Designing a minibinder for a Nocardia terpenica FAS1-like dehydratase domain

The target is the FAS1-like dehydratase domain-containing protein from Nocardia terpenica.

Target sequence: MTVSIRGPERTAAQSYPVATEKVREFAAAIGDDAPIRHDPAVARAAGYPGVVAPPTFSMVVLRPHIEAVATAELGIDPETDAVLHTGQRFVYHRPICAGEHVDCAVTIENRRDTTAPDGARVTKLDLCSRLSVAGELRITVYTAMMVQFGTVGRNGASS

Starting binder sequence: MIVLDEKLEDIDPDDPNVRVKKFEDYLIVIVKDENGEEKISVFFQRFLDRSLKEIVDLYRKLDKL

This is the structural model for those sequences.
């Protein structure tokens, strides 16, 4: 049994600028036709500065930073290692909206390392991500991930 | 304050109320309940060319570890 220690909070070097068309494109992709996702006038009438991103848009904002943090922590080789995003929980204080710039910070809250019967190394990660705008916390995202090392090209690996 | 939970373990890839879309490098899993309400999960994985069933099968194998 591996006891994990919570890692330091890692803040993305650059904020994420929320673009109206990106929100609309994502909403369309998930079949979310709510006018607040697509029509700025509706969003403004509801008290928002721009179209309101659905909660799962948080993963679009977070993915590059989560990948950077996980890769740095675990030494993930994108050529040979499998990464599974296995769960997420959103604590949604206030939505993020088009026109805003989102600051992302990620903490590894738990890490468990194990070895499968076939010898493959597996790490399970629990992450906590905080999405803030102008210093105000908007969304907390808890992410569960698994990494299986050496699954691609394992028995005859090439470049 | 609203809390939403989305877990791969809760997804039955053979359920006709589960549909899957791709958006960039994300797998978008849409689960419709009996009231017609949709719950959206967004997953990123290195095996993006795998079916939802293959991804769930791998998860279940690894989860036992």

All structures and binding effects described here are computed predictions, not laboratory measurements.

The first candidate carries D5L and F43H. Binder Asp5, in the first strand, forms a salt bridge with target Arg89, and binder Phe43, in the fourth strand, rests on target His85. Should this be considered a gain-of-binding variant?

Prediction: No, it loses binding, and the starting design remains the running best. His43 adds a hydrogen bond to the backbone of target His85, but Leu5 only grazes target Gln88. The lost salt bridge is a plausible cause, though either change could contribute.

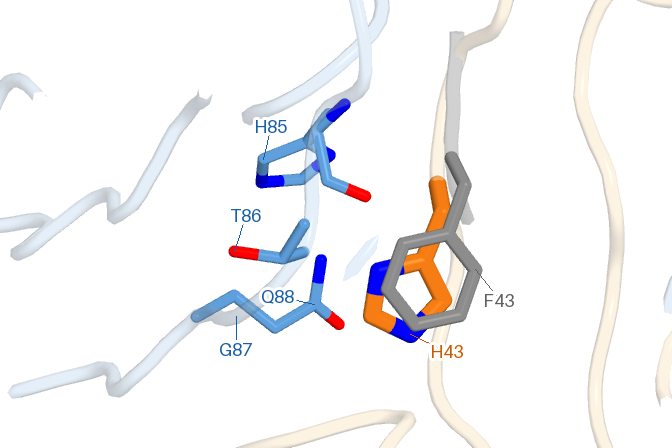
F43H beside target His85, Thr86, Gly87 and Gln88, with the old side chain gray, the new one orange and the target's residues blue. Each close-up shows one of several predicted models, with close polar atoms joined by dashes; the text counts only contacts that most of the models share.

Binder Phe44, also in the fourth strand, touches target Met59, Arg63, Ile66, His85 and Met145. Does the F44W variant bind more tightly than the running best?

Prediction: No, about as tightly, so it is set aside. Trp44 gives up target Met59 and Met145 while gaining Glu67 and a backbone hydrogen bond to His85, apparently an even trade.

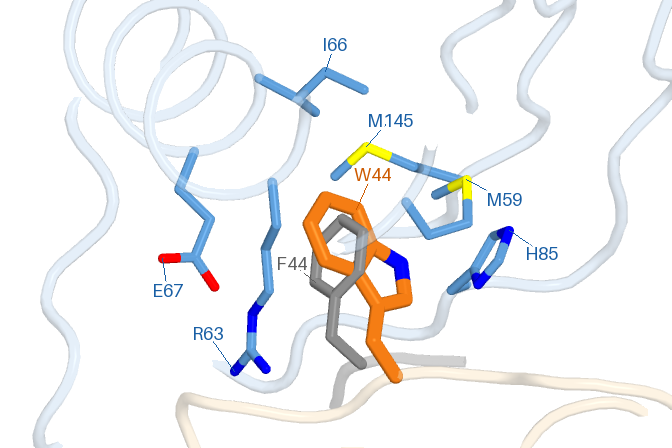
F44W with target Met59, Arg63, Ile66, Glu67, His85 and Met145.

Next come I2R and F23Y. Binder Ile2 pairs backbone to backbone with target Tyr92 and leans on it, while binder Phe23, in the second strand, lies against target Glu25, Phe26 and Ala29. How is the thermodynamic favourability of binding affected?

Prediction: It goes up, and both changes enter the running best. Arg2 preserves the old contacts. Tyr23 keeps its packing and adds hydrogen bonds to target Lys22 and Glu25, so its hydroxyl may be what helps at this charged patch.

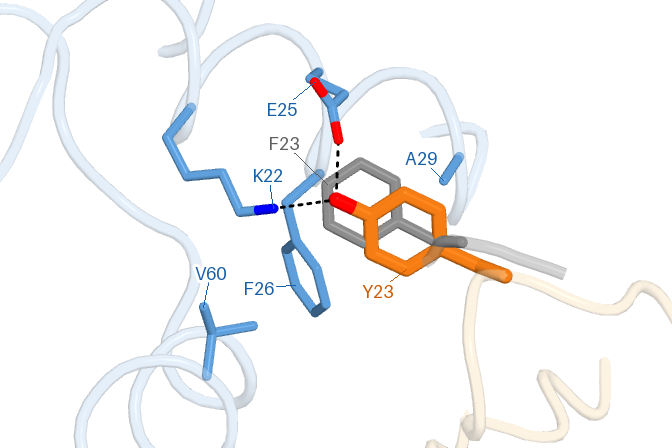
F23Y with target Lys22, Glu25, Phe26, Ala29 and Val60.

Binder Arg2 now pairs with target Tyr92. Binder Arg46, in a loop, forms a salt bridge with target Glu67 and a backbone hydrogen bond with Val83, but sits near the like charge of Arg63. Do R2Y and R46E together improve affinity?

Prediction: No, affinity is steady, and neither is kept. Tyr2 retains the pairing, which needs only backbone atoms. Glu46 touches target Ala82 and Val83 and hydrogen-bonds to the latter's backbone. Losing an attraction and a repulsion together may cancel out.

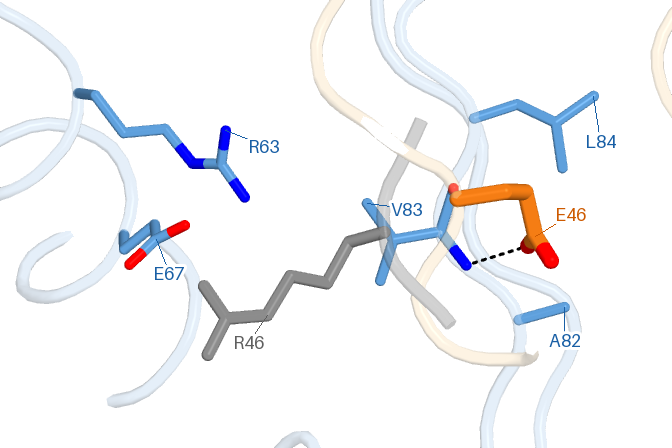
R46E with target Arg63, Glu67, Ala82, Val83 and Leu84.

Binder Leu8, just past the first strand, touches target Leu84 and pairs with the backbone of Thr86. Binder Ile28, in the third strand, sits against target Ala29 and Ile30. Do L8Y and I28R make a better or a worse binder?

Prediction: A far worse binder, so both are dropped. The complex cannot be placed reliably, which leaves no new contacts to read. A bulky ring or a charge may fit poorly where aliphatic side chains met largely nonpolar surface.

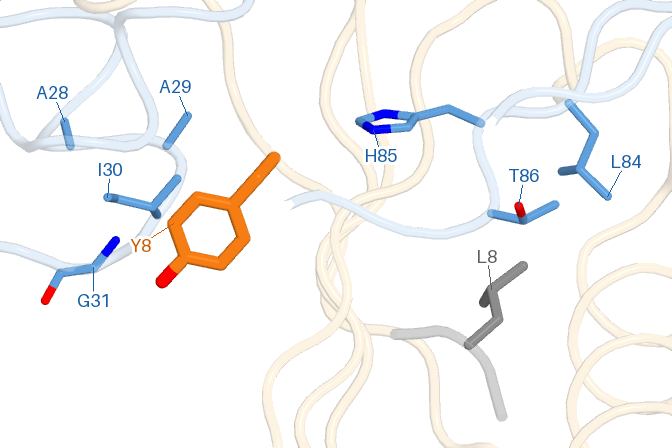
L8Y laid onto the earlier design's pose, near target Ala29, Ile30, Leu84, His85 and Thr86.

Another candidate combines L8S, F43Y and R46E. Binder Leu8 lies on target Leu84 and Thr86, binder Phe43 now touches target Thr86, and binder Arg46 meets target Glu67 and Val83. Any binding benefit?

Prediction: None. The set is a large liability and is discarded, again without a dependable binding arrangement. R46E was tolerated earlier, so suspicion falls more on the other changes, perhaps on shrinking the hydrophobic Leu8.

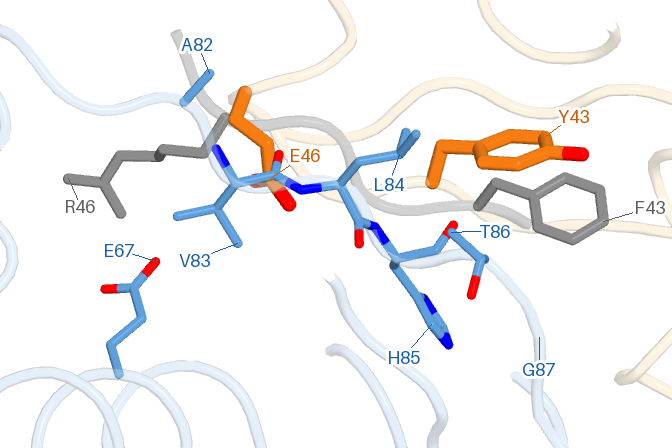
R46E and F43Y laid onto the earlier design's pose, near target Glu67, Val83, His85 and Thr86.

Binder Leu4 packs against target Phe90 and pairs with its backbone, while binder Tyr23 spans target Lys22, Glu25, Phe26 and Ala29. Should L4R with Y23G count as a gain-of-binding variant?

Prediction: No, it loses binding and is not kept. Arg4 holds the pairing and reaches target Thr56, but Gly23 makes no lasting contact, and binder Glu24 loses its salt bridge with target Lys22. Removing the ring probably costs both packing and hydrogen bonds.

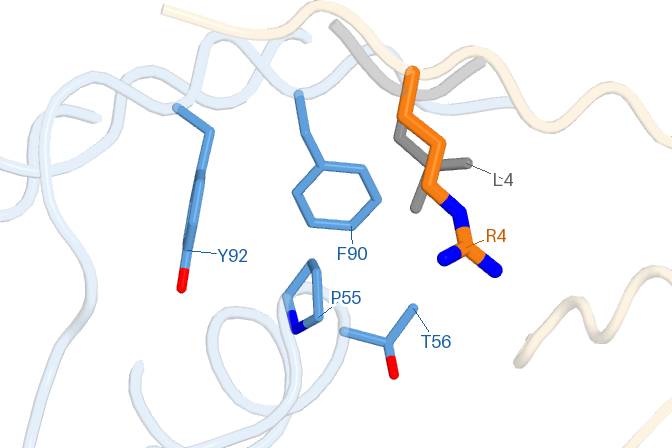
L4R with target Pro55, Thr56, Phe90 and Tyr92.

Now consider D5N, Y59M and L65K. Binder Asp5 bridges to target Arg89, binder Tyr59 in the helix touches target Thr86 and Met146, and the binder's terminal Leu65 rests on target Thr114, Ala116 and Val122. Does this variant bind more tightly than the running best?

Prediction: No, less tightly, so the running best stands. Met59 keeps the tyrosine's contacts, but Asn5 touches target Arg89 without a salt bridge and Lys65 has no stable partner. Both a charge pair and a hydrophobic contact are gone, and either could explain the decline.

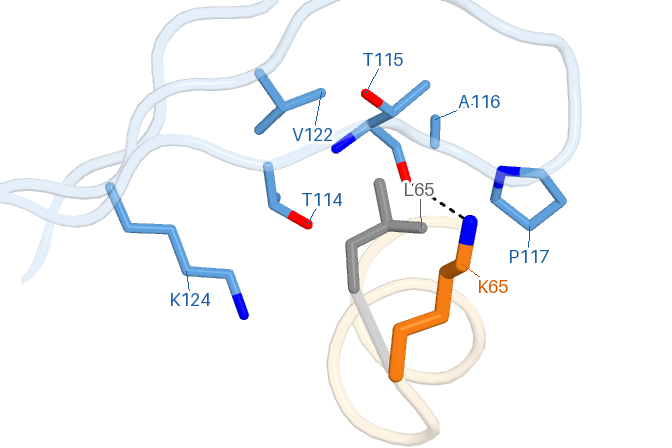
L65K with target Thr114, Ala116, Pro117, Val122 and Lys124.

Binder Leu8 touches target Leu84 and Thr86, and binder Phe47, in a loop, touches target Pro78 and Ala82. How do L8S and F47L affect the favourability of binding?

Prediction: It goes down sharply, and both are dropped. Ser8 still pairs with target Thr86 but loses Leu84, while Leu47 trades target Pro78 for Val152. Binder Asp5 also loses its salt bridge. Every candidate replacing Leu8 has fared badly, suggesting that this side chain matters, although it never changes alone.

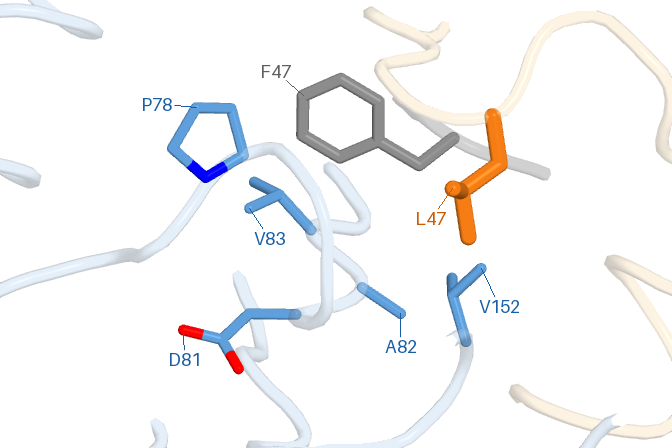
F47L with target Pro78, Asp81, Ala82, Val83 and Val152.

In the running best, binder Phe44 touches target Arg63 and His85 and hydrogen-bonds to the latter through its backbone. Does F44P improve affinity?

Prediction: Yes, affinity improves, and Pro44 is carried forward. It sits against target Met59, Arg63 and His85 without those hydrogen bonds. Since the larger tryptophan brought nothing, a compact, rigid residue may suit this spot by steadying the end of the strand.

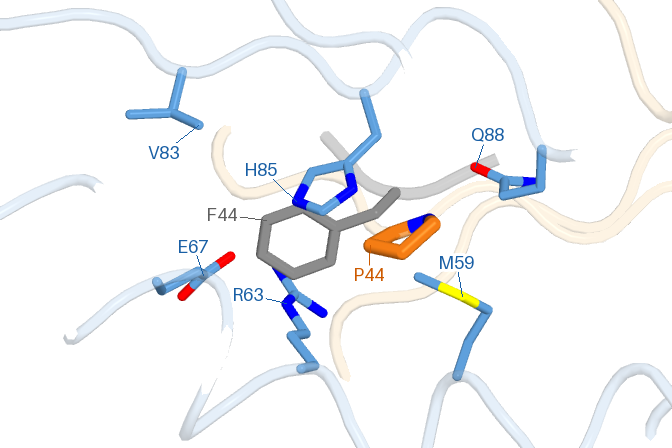
F44P with target Met59, Arg63, Glu67, Val83, His85 and Gln88.

Binder Arg46 now only brushes target Arg63 and Pro78. Does R46F make a better or a worse binder?

Prediction: Neither; it stays comparable, and Arg46 remains. Phe46 settles against target Glu67 and Val83, but hydrogen bonds from binder Glu6 and Val42 to target Gln88 disappear, possibly offsetting the new packing.

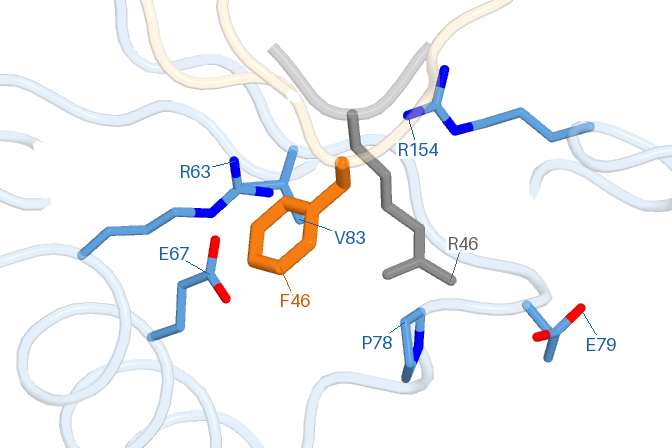
R46F with target Arg63, Glu67, Pro78, Glu79 and Val83.

The following candidate carries Y26H, K61R and L62Y. Binder Tyr26, in the third strand, touches target Val60 and Arg63. In the binder's helix, Lys61 forms a salt bridge with target Asp118, and Leu62 nestles against target Val122, Met146 and Gln148. Any binding benefit?

Prediction: None. This is a severe liability and is not kept. No trustworthy complex emerges, so contacts cannot explain the loss. More polar side chains at binder positions 26 and 62 might suit their partly hydrophobic surroundings poorly.

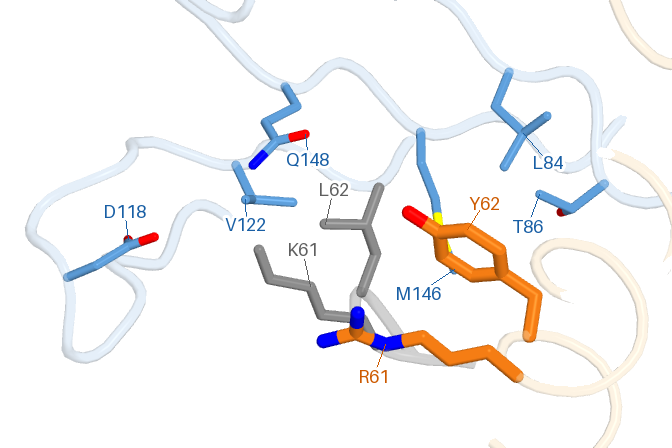
L62Y and K61R laid onto the earlier design's pose, near target Asp118, Val122, Met146 and Gln148.

Binder Leu62 meets target Val122, Met146 and Gln148, binder Asp63 touches target Met146, and both backbones hydrogen-bond to target Lys124. Is L62W with D63E a gain-of-binding variant?

Prediction: No, binding is neutral, so the running best is unchanged. Trp62 extends to target Ala82 and Leu84 and hydrogen-bonds to Gln148, while Glu63 loses target Met146. The site seems to have room for a large hydrophobic ring, without a net reward here.

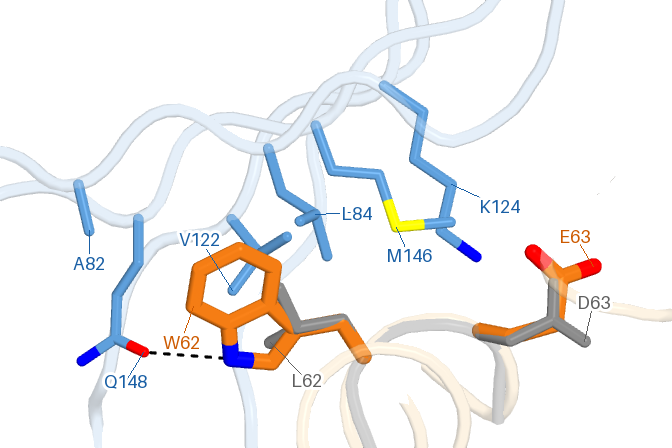
L62W and D63E with target Ala82, Leu84, Val122, Lys124, Met146 and Gln148.

Binder Phe43 skims the target from His85 to Gln88, and binder Arg46 grazes target Arg63 and Pro78. With F43H and R46Y, does the variant bind more tightly than the running best?

Prediction: No, less tightly, and both are discarded. Tyr46 packs against target Glu67, Val83 and Met145, while His43 hardly reaches target His85. F43H also appeared in an earlier losing candidate, which makes it a suspect, though its slight contacts offer little explanation.

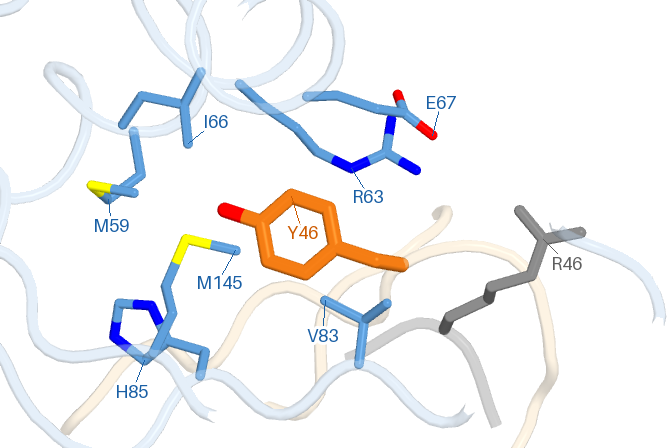
R46Y with target Met59, Arg63, Ile66, Glu67, Val83, His85 and Met145.

Consider L4E, Y59F and L62K. Binder Leu4 touches target Pro55 and Phe90, binder Tyr59 touches target Thr86 and Met146, and binder Leu62 touches target Val122, Met146 and Gln148. What happens to the favourability of binding?

Prediction: It goes down steeply, and none is kept. Glu4 retains the backbone pairing but shifts its packing to target Tyr92. Phe59 adds target Leu84, and Lys62 keeps the leucine's neighbours but loses the backbone hydrogen bond to target Lys124. Putting charges at two hydrophobic contacts is the likely cost.

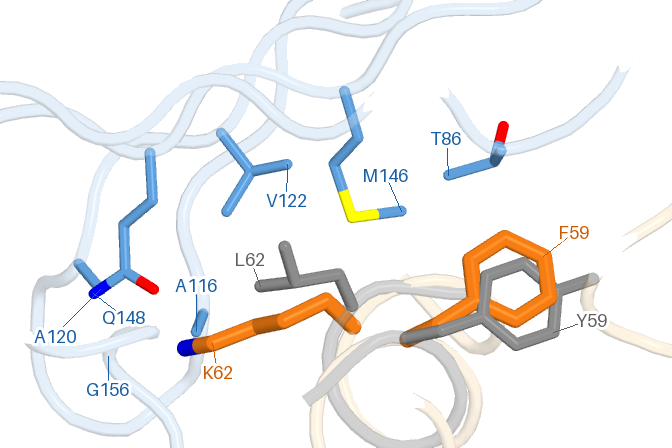
L62K and Y59F with target Thr86, Ala116, Val122, Met146 and Gln148.

Binder Tyr26 lies on target Val60 and Arg63, binder Ile40 in the fourth strand lies on target Ile30, and binder Phe47 touches target Ala82. Do Y26F, I40T and F47R improve affinity?

Prediction: Yes, affinity improves, and all three join the running best. Phe26 adds target Met59, Thr40 keeps its packing and hydrogen-bonds to the backbone of target Ile30, and Arg47 only brushes target Pro78 and Glu79. Binder Asp25 also gains a salt bridge with target Arg63. The nonpolar ring and added polar contacts may all help, but their shares cannot be separated.

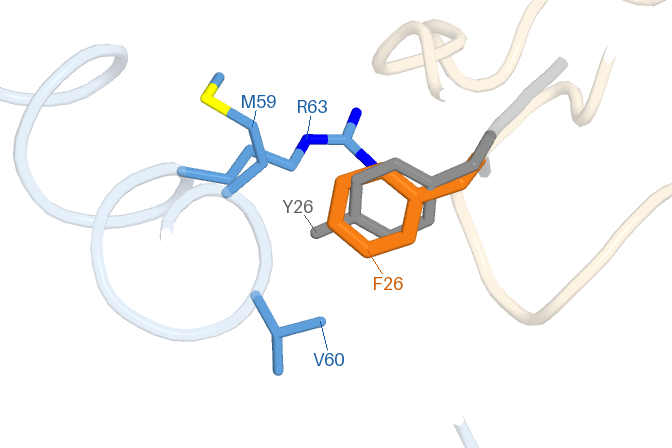
Y26F with target Met59, Val60 and Arg63.

Binder Arg2 pairs with target Tyr92, and binder Pro44 touches target Met59, Arg63 and His85. Do R2L and P44M make a better or a worse binder?

Prediction: A worse binder, so both are dropped. Leu2 keeps the same contacts and Met44 even adds target Ile66, so the contacts do not explain the decline. It would fit the idea that proline's rigidity matters more than reach.

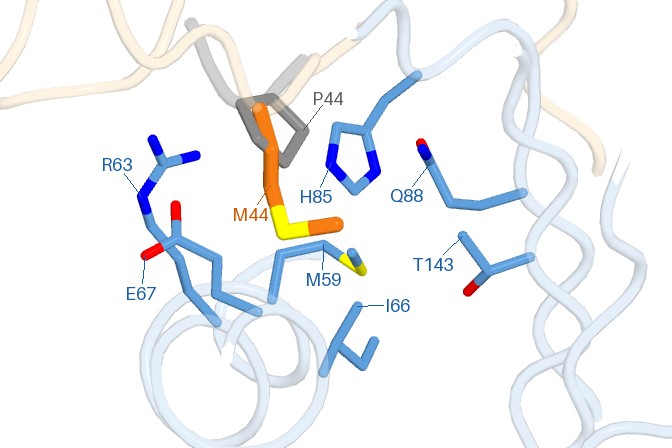
P44M with target Met59, Arg63, Ile66, Glu67 and His85.

Binder Met1 touches target Val91 and His93, and binder Arg46 now bridges to target Glu67 and rests on Val83. Any binding benefit from M1S with R46F?

Prediction: Yes, a benefit, and both are kept. Ser1 touches only target His93, Phe46 packs against target Glu67, Ile76 and Val83, and binder Lys61 gains a hydrogen bond to target Gln148. R46F alone was neutral earlier, so the gain may depend on Ser1 or on the changes adopted since, including the neighbouring Arg47.

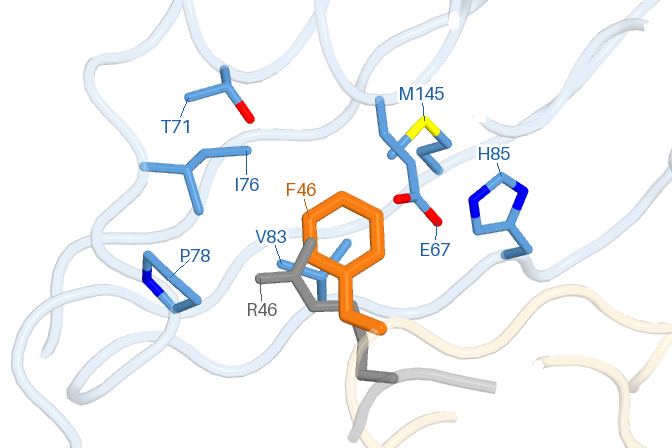
R46F with target Glu67, Thr71, Ile76, Pro78, Val83, His85 and Met145.

This last candidate is the overall best. It carries M1S, I2R, F23Y, Y26F, I40T, F44P, R46F and F47R, and is predicted to bind far better than the start, with a confidently modelled interface.

Final binder sequence: SRVLDEKLEDIDPDDPNVRVKKYEDFLIVIVKDENGEEKTSVFPQFRLDRSLKEIVDLYRKLDKL

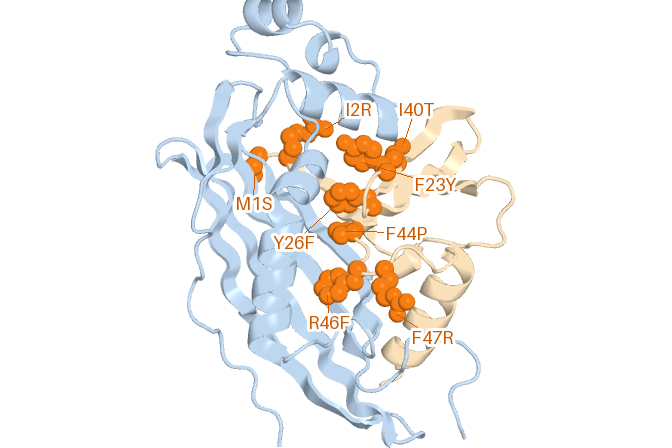
The final complex, with the target pale blue, the binder pale orange and the side chains that differ from the start as orange spheres.

The predictions favor a binder that pairs along the target's exposed strand, with binder positions 2, 4, 6 and 8 meeting the backbone of target Tyr92, Phe90, Gln88 and Thr86. Position 2 accepts varied side chains, whereas the best designs keep leucine at 4 and 8, and aspartate at 5 opposite target Arg89.

Against the target's helices, they favor binder Tyr23 by target Lys22 and Glu25, binder Phe26 on target Met59 and Val60, and binder Ile28 and Thr40 by target Ile30. Proline is preferred at binder position 44, and Phe46 can suit target Ile76 and Val83, depending on context. At the binder's far end, hydrophobic Leu62 and Leu65 cover the patch around target Val122, with binder Lys61 paired to target Asp118.

They disfavor charges at binder positions 4, 28, 62 and 65, removing the charge at 5 or the ring at 23, and replacing Leu8 or Phe43, although each of these warnings rests on changes made in combination. Added bulk or extra contacts do not reliably improve predicted binding.